Researcher: The surface this antibody Fv covers on ADP-ribosylation factor-like protein 1, from Protostomia, includes a helix, the loop after it, a neighbouring hairpin and part of the C-terminal helix. Numbering runs sequentially along each chain.

The target is: MKVLLVDEYRSVVGGFNTRAGVYSYFKSLFGYREMRILILGLDGAGKTTILYRLQVGEVVTTIPTIGFNVEQVTYKNLTFQVWDLGGQTSIRPYWRCYYSNTDAIIYVVDSSDRDRIGISKEELLAMLKEEELRDAILVILANKQDMKNCMSVAEVHRALGLENLKDRTFQIFKTSAKEGEGLNDSMDWLSNALQSKL

The starting design is: VH: EVQLVESGGGLVKPGGSLKLSCAASGFDFSRYGMSWVRQSPEKRLEWVAEVYGTTGLKYYPDTLTGRFTISRDNAKNTLYLEMTSLRSEDTAMYYCASYIGYEDYWGQGTLVTVSA VL: DIVMTQSPSSLAVSVGEKVTMSCRSSQSLLIKSKNINLLAWFQQKPGQSPKMLIYWASNRASGVPDRFTGSGSGTDFTLTISSVQAEDLAVYYCKQGLDDETFGGGTKLEIK

Folding the sequences together gives this model.
Amino acid sequence: MKVLLVDEYRSVVGGFNTRAGVYSYFKSLFGYREMRILILGLDGAGKTTILYRLQVGEVVTTIPTIGFNVEQVTYKNLTFQVWDLGGQTSIRPYWRCYYSNTDAIIYVVDSSDRDRIGISKEELLAMLKEEELRDAILVILANKQDMKNCMSVAEVHRALGLENLKDRTFQIFKTSAKEGEGLNDSMDWLSNALQSKL
Amino acid sequence: EVQLVESGGGLVKPGGSLKLSCAASGFDFSRYGMSWVRQSPEKRLEWVAEVYGTTGLKYYPDTLTGRFTISRDNAKNTLYLEMTSLRSEDTAMYYCASYIGYEDYWGQGTLVTVSA
Amino acid sequence: DIVMTQSPSSLAVSVGEKVTMSCRSSQSLLIKSKNINLLAWFQQKPGQSPKMLIYWASNRASGVPDRFTGSGSGTDFTLTISSVQAEDLAVYYCKQGLDDETFGGGTKLEIK
């Protein structure tokens, strides 16, 4: 399957120069320092669509020794890595290989998937206990808000138990990756939070 | 203190080659991108190349693609620019530079003269 | 490439005078979602490397005196020196950071 051409993606998202847009802003904010960002969540949450809407570059898929896929895009000083949470306990140690030097986590939740929100909470909390992720900025995307009868942001916040997080810089955002809503606000917040972290 | 020191410039004939070096110190070199910027005798500034540390990704302006190769050796904290097929219009002062914590850092420059 | 055009190419003023110089880009440099213009001003004193004075069109870099002010948005930008000092003898460059960085041709400031 071919990746959409960058110009076609830009026409859907509207208005940015596809190679210069969000990346140029991040370069201006953070200079040449390399930044590593994880995009995580259960399968089907919309992580890959979000990655494409960031307009960073071409996605490269890597398959580690045991069956989970890491999607990665790197452009200049930015690296995004994406994989599905959940699955067999035997593969989870291999996730730790990707936690080192992580500056931020974007945690994506399917707001229409009430059946799995409890699993999404468990995966989030387990991930936040990892020592390598202690200092990472957390952004939660309540995604798929375009779906009929989806959970509100307040419902997602409560279902994930976010009121109980302490000593962690985080924020939750309403998004629809399909319709391109909310992503700019979340990236604006993330860039400011990363700047404050020094 | 951040320091960048270029070397390797000199006089070369058209069609020749040179390899410039930039020694870096005072920061975690492998975590930052590095660039080359040149300044013509007419004082025009032009970005020439950049390279990122952990990924090794390289970027060039469209007008210069193919003749210049940027590279780095993170073990030696050294940035390189290999220039081939040199032309008189490549005569310039070549600076290495980086942007660290919202501050720019430049070396003193190394002069390349391309003349018959 | 985004073309950056500076004017004037040179000017000469006495110490204490106000100086204004212009930079125009062939495309808008405004990132609408952040309301930030990706335009920087650099100063290059004789015999020295360039040094950033202003980033995001109007933010002074560390250690830059208050007499330097950047303004403008979109395609039109201005650097103002409110009371020129002898040490301000330099060439001033604008640079866009939106795509494949390009510099303006420079404005040479001379002190009478």

Modeller: All structures and outcomes here are computed predictions, untested by experiment.

Researcher: What would you anticipate from K to Y at light position 34, in CDR-L1?

Modeller: Essentially no change in predicted binding, so the starting design stays. The lysine lies against target Y25 and forms a salt bridge with D188. Tyrosine keeps Y25 and trades the bridge for contact with N184 and M187, which may compensate.

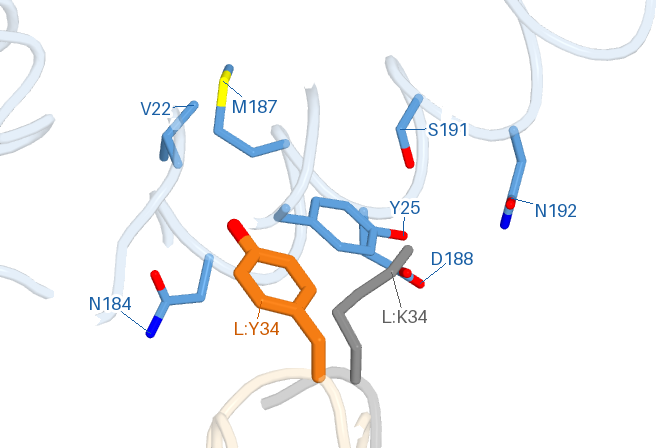
Light K to Y at position 34 near target Y25, M187 and D188, with the old side chain gray, the new one orange and target residues blue. Each close-up shows one of several predicted models, with close polar atoms joined by dashes; only those that persist from model to model count as bonds in the text.

Researcher: Which way does affinity shift with S to R at heavy position 30 plus W to V at light position 56?

Modeller: Sharply downward, in the prediction, with no reliable pose. The serine only grazes target E34, whereas the tryptophan hydrogen-bonds to S28 and covers L29. Valine lacks both the ring and its donor, a plausible cost, though the mutations aren't separated.

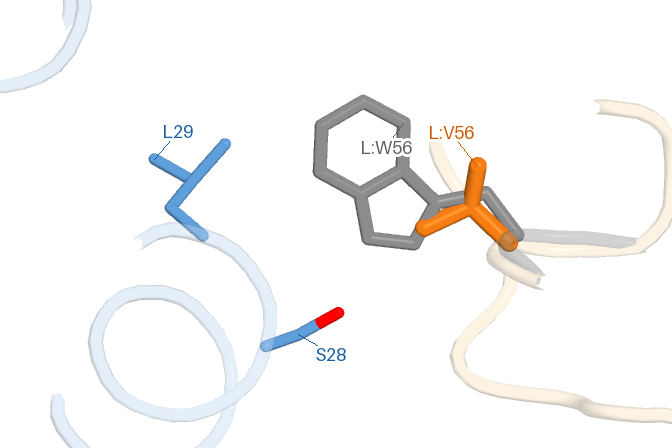
Light W to V at position 56, overlaid on the earlier pose beside target S28 and L29.

Researcher: How would you classify G to R at heavy position 53, in CDR-H2?

Modeller: As affinity-reducing, by prediction. The glycine's backbone hydrogen-bonds to target E34. Arginine might seem a good partner for that acid, but the pose becomes uncertain, perhaps because so long a side chain doesn't fit.

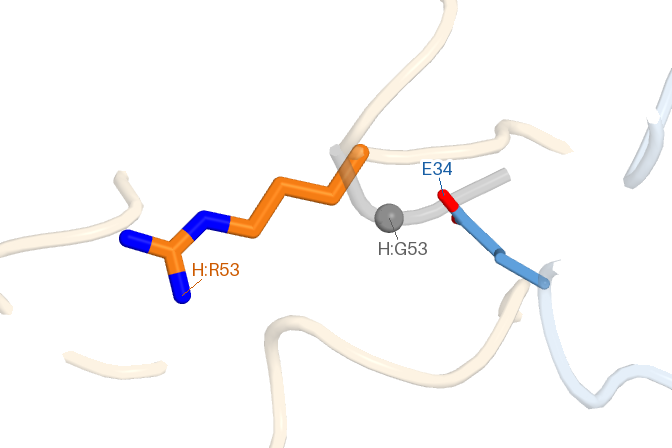
Heavy G to R at position 53 beside target E34.

Researcher: Do I to V at light position 31 and G to S at light position 97 give tighter binding?

Modeller: Yes, tighter as modelled, making this the best design so far. Neither original residue steadily touches the target, and afterwards only the valine brushes S24. Elsewhere, heavy R31 gains contact with target N101, and light K34 hydrogen-bonds to N192. The benefit may be indirect, and neither mutation can be credited alone.

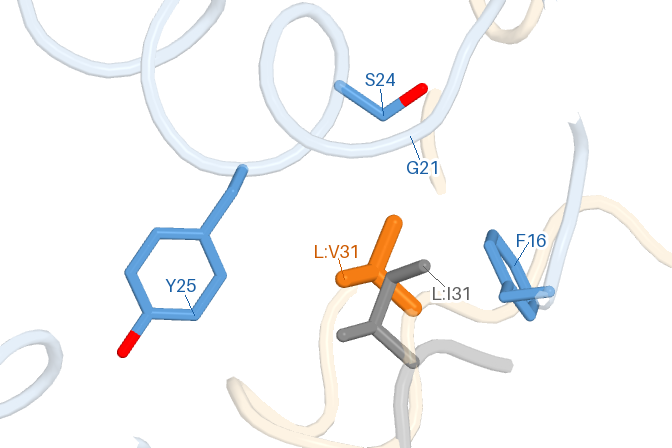
Light I to V at position 31 near target S24 and Y25.

Researcher: Compare T to R at heavy position 55 with the best design so far. Which binds more tightly?

Modeller: The best design so far, by a wide predicted margin. The threonine rests against target T74 on the hairpin. With arginine, no dependable pose emerges in this background, and the old contact doesn't explain why.

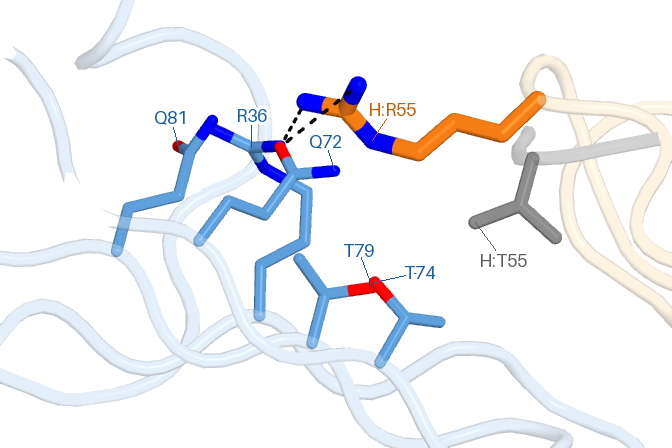
Heavy T to R at position 55 near target Q72 and T74.

Researcher: Is it an improvement to combine R to K at heavy position 31, Y to W at heavy 59 and L to I at light 38?

Modeller: No, a large predicted step backward, leaving the placement unresolved. Heavy R31 forms a salt bridge with target D103, heavy Y59 hydrogen-bonds to the K76 backbone, and light L38 touches S24. These conservative mutations still alter reach, shape or hydrogen bonding, and any could be responsible.

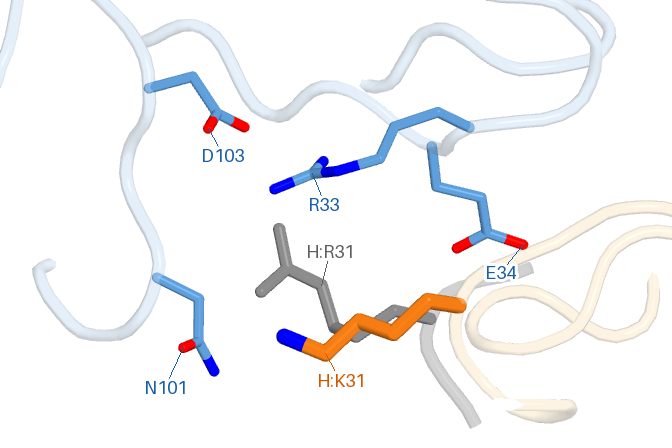
Heavy R to K at position 31 near target R33, N101 and D103.

Researcher: What do you expect from R to A alone at heavy position 31?

Modeller: A steep decline in predicted binding, without a trustworthy pose. Alanine removes a positive charge close to target R33, but also the side chain reaching N101 and D103. Those contacts apparently outweigh the repulsion.

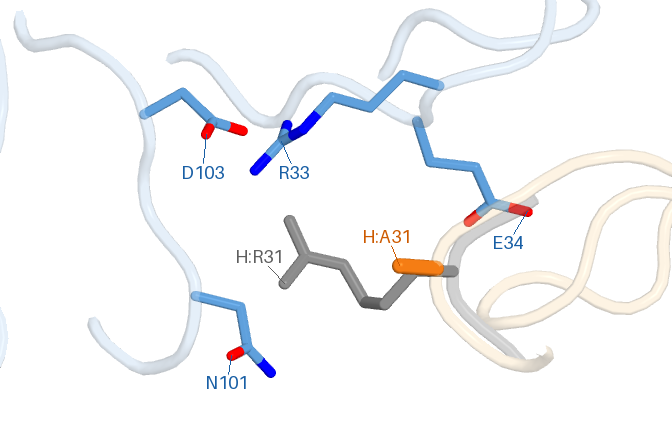
Heavy R to A at position 31 near target R33, N101 and D103.

Researcher: Where does affinity go with G to I at heavy position 33, Y to R at heavy 102 and E to I at light 101?

Modeller: Far down, as computed, and the pose is unsettled. The glycine bonds backbone to backbone with target Y32, the tyrosine lies against L29, and the glutamate pairs with K27. Crowding, a charge beside leucine or the lost salt bridge could each contribute.

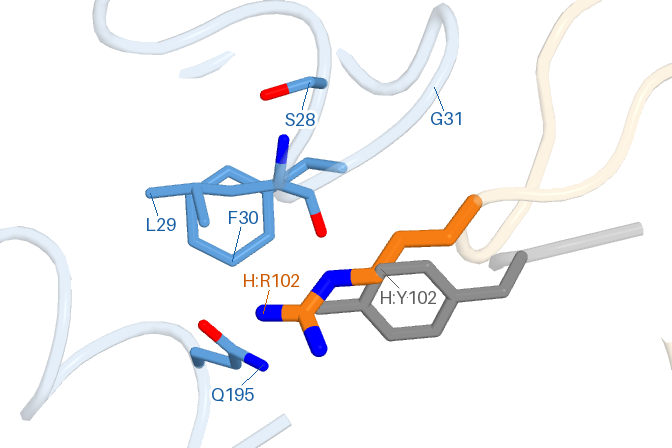
Heavy Y to R at position 102, overlaid on the earlier pose near target L29 and F30.

Researcher: How do you class S to Y at heavy position 35, Y to F at heavy 99 and L to Y at light 38?

Modeller: As strongly affinity-reducing in the prediction, with no convincing pose. Heavy S35 and Y99 both contact target Y32, and light L38 meets S24. Phenylalanine could keep Y99's backbone hydrogen bond, so crowding by the new tyrosines is a reasonable but unproven explanation.

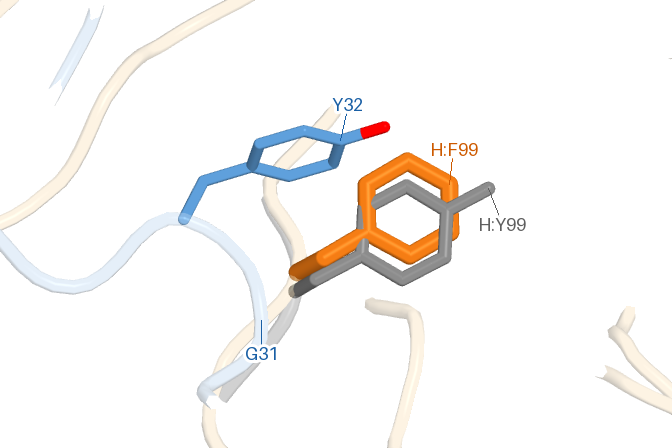
Heavy Y to F at position 99 beside target G31 and Y32.

Researcher: Does L to N at light position 38 bind more tightly than the best design so far?

Modeller: Yes, much more tightly by prediction, and it is carried forward. Leucine touches target S24, whereas asparagine hydrogen-bonds to S28. The pose shifts, bringing light V31 against Y25, heavy E50 against Y32, and light W56 into a hydrogen bond with the S28 backbone. A compact polar amide seems to suit this serine-bearing helix face.

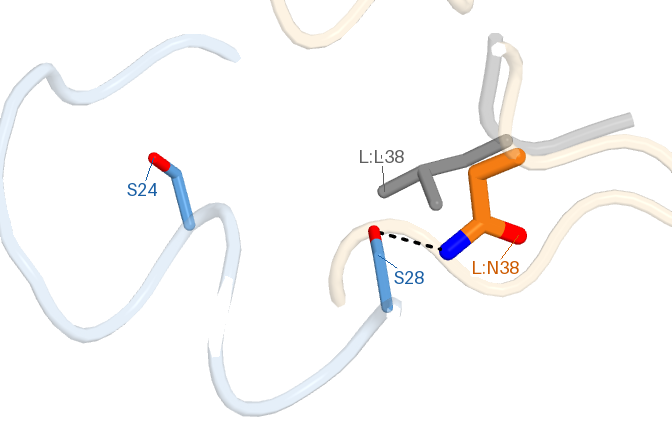
Light L to N at position 38 beside target S24 and S28.

Researcher: Take heavy G to S at position 53, T to R at 55 and L to N at 57. Which binds more tightly, this variant or the best design so far?

Modeller: The variant is predicted to, and all three mutations are kept. The glycine now only skims target E34, and serine restores the backbone hydrogen bond. Arginine extends from T74 to Q72, while asparagine exchanges leucine's T74 contact for a hydrogen bond to the K76 backbone. Heavy T54 also reaches R36 and T79, though light V31 leaves Y25. This same arginine fared badly earlier, so its effect probably depends on its neighbours or the shifted pose.

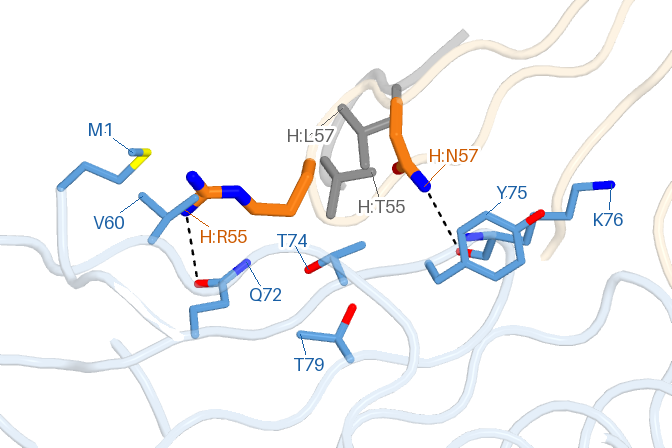
Heavy T to R at position 55 and L to N at 57 near target Q72, T74 and K76.

Researcher: Would Y to R at heavy position 52 with I to V at heavy 100 be an improvement?

Modeller: No, a major predicted setback, with the binding arrangement in doubt. The tyrosine nestles among target Y32, E34, K76 and N77, and the isoleucine touches R33. Losing the ring and adding positive charge near K76 may hurt, but valine's shorter reach could too.

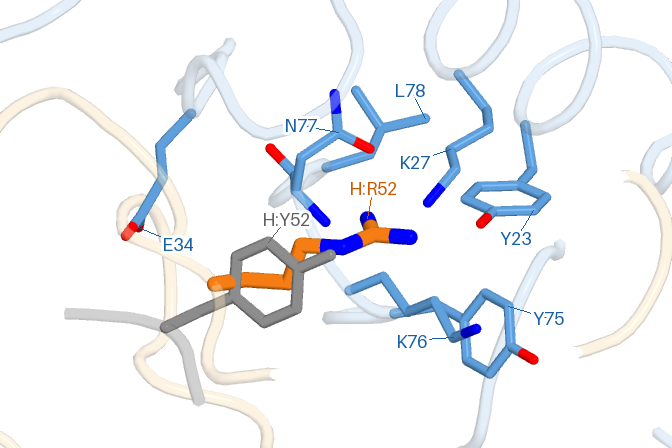
Heavy Y to R at position 52, overlaid on the earlier pose near target E34, K76 and N77.

Researcher: What do you anticipate from heavy E to D at position 50, Y to F at 52 and N to G at 57?

Modeller: A large decline in modelled binding. The shorter aspartate keeps its hydrogen bond to target Y32 but loses the K76 salt bridge. Phenylalanine loses E34, and glycine gives up the bond to the K76 backbone. Despite some new contacts elsewhere, the combined loosening around K76 and E34 probably dominates.

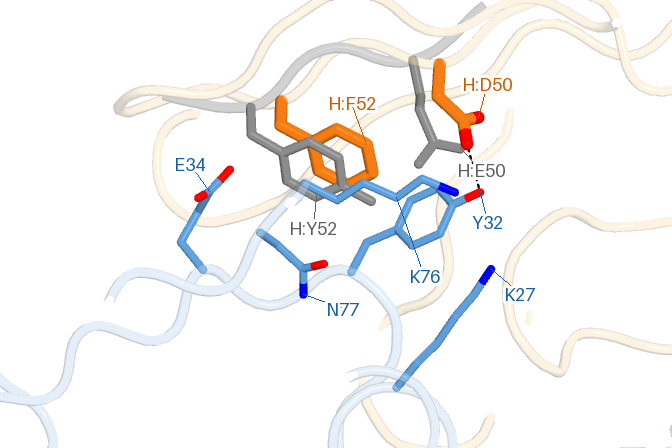
Heavy Y to F at position 52 and E to D at 50 near target Y32, E34 and K76.

Researcher: Which way does affinity move with G to S at heavy position 33 and L to T at light 98?

Modeller: Steeply downward, by prediction, with no clear pose. The leucine only grazes target Y23 and K27, while the glycine bonds to the Y32 backbone. Both variants replacing this glycine fare badly, suggesting little room there, though each carries other mutations.

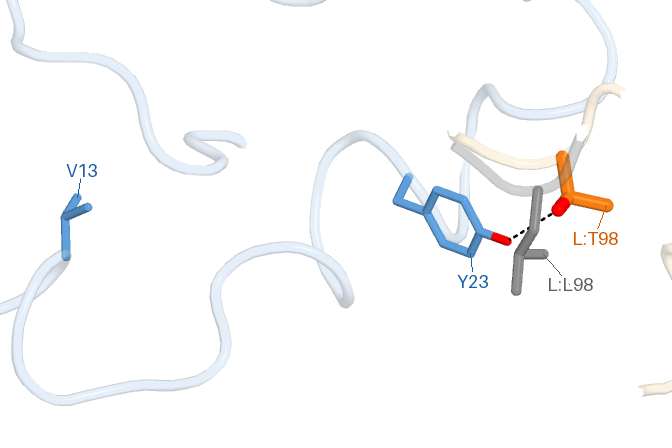
Light L to T at position 98 near target V13 and Y23.

Researcher: Which design is best overall, and what does this target want?

Modeller: The best carries light V31, S97 and N38 with heavy S53, R55 and N57. Its interface is confidently modelled, and its predicted binding is far better than the starting design's.

Its sequence is: VH: EVQLVESGGGLVKPGGSLKLSCAASGFDFSRYGMSWVRQSPEKRLEWVAEVYSTRGNKYYPDTLTGRFTISRDNAKNTLYLEMTSLRSEDTAMYYCASYIGYEDYWGQGTLVTVSA VL: DIVMTQSPSSLAVSVGEKVTMSCRSSQSLLVKSKNINNLAWFQQKPGQSPKMLIYWASNRASGVPDRFTGSGSGTDFTLTISSVQAEDLAVYYCKQSLDDETFGGGTKLEIK

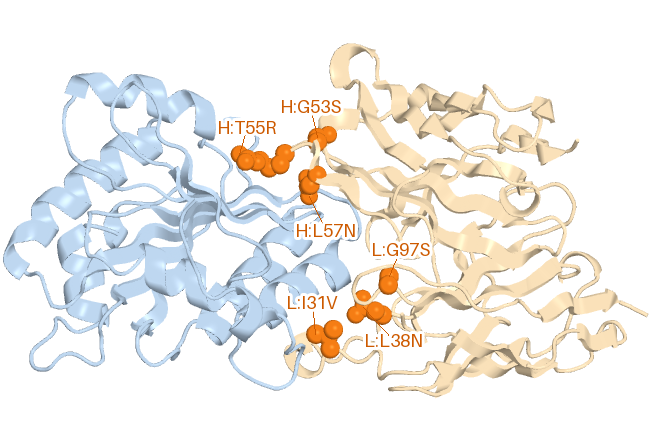
The final complex, with the target pale blue, the binder pale orange and side chains that differ from the start as orange spheres.

Modeller: The predictions favor backbone hydrogen bonds to target Y32 and E34, made by heavy R31, G33, S53, T54 and Y99. They favor arginine at heavy 31 reaching D103, and glutamate at heavy 50, tyrosines at heavy 52 and 59 and asparagine at heavy 57 around K76. Along the helix, they favor asparagine at light 38 for S28 and tryptophan at light 56 over L29. Light 34 tolerates lysine or tyrosine, at least in the starting design, while arginine at heavy 55 depends on context.

They argue against alanine at heavy 31 and arginine at heavy 53. Less certainly, since those mutations come in groups, avoid enlarging heavy 33 or 35, removing the interface's aromatic rings, or shortening the side chains that reach target K76.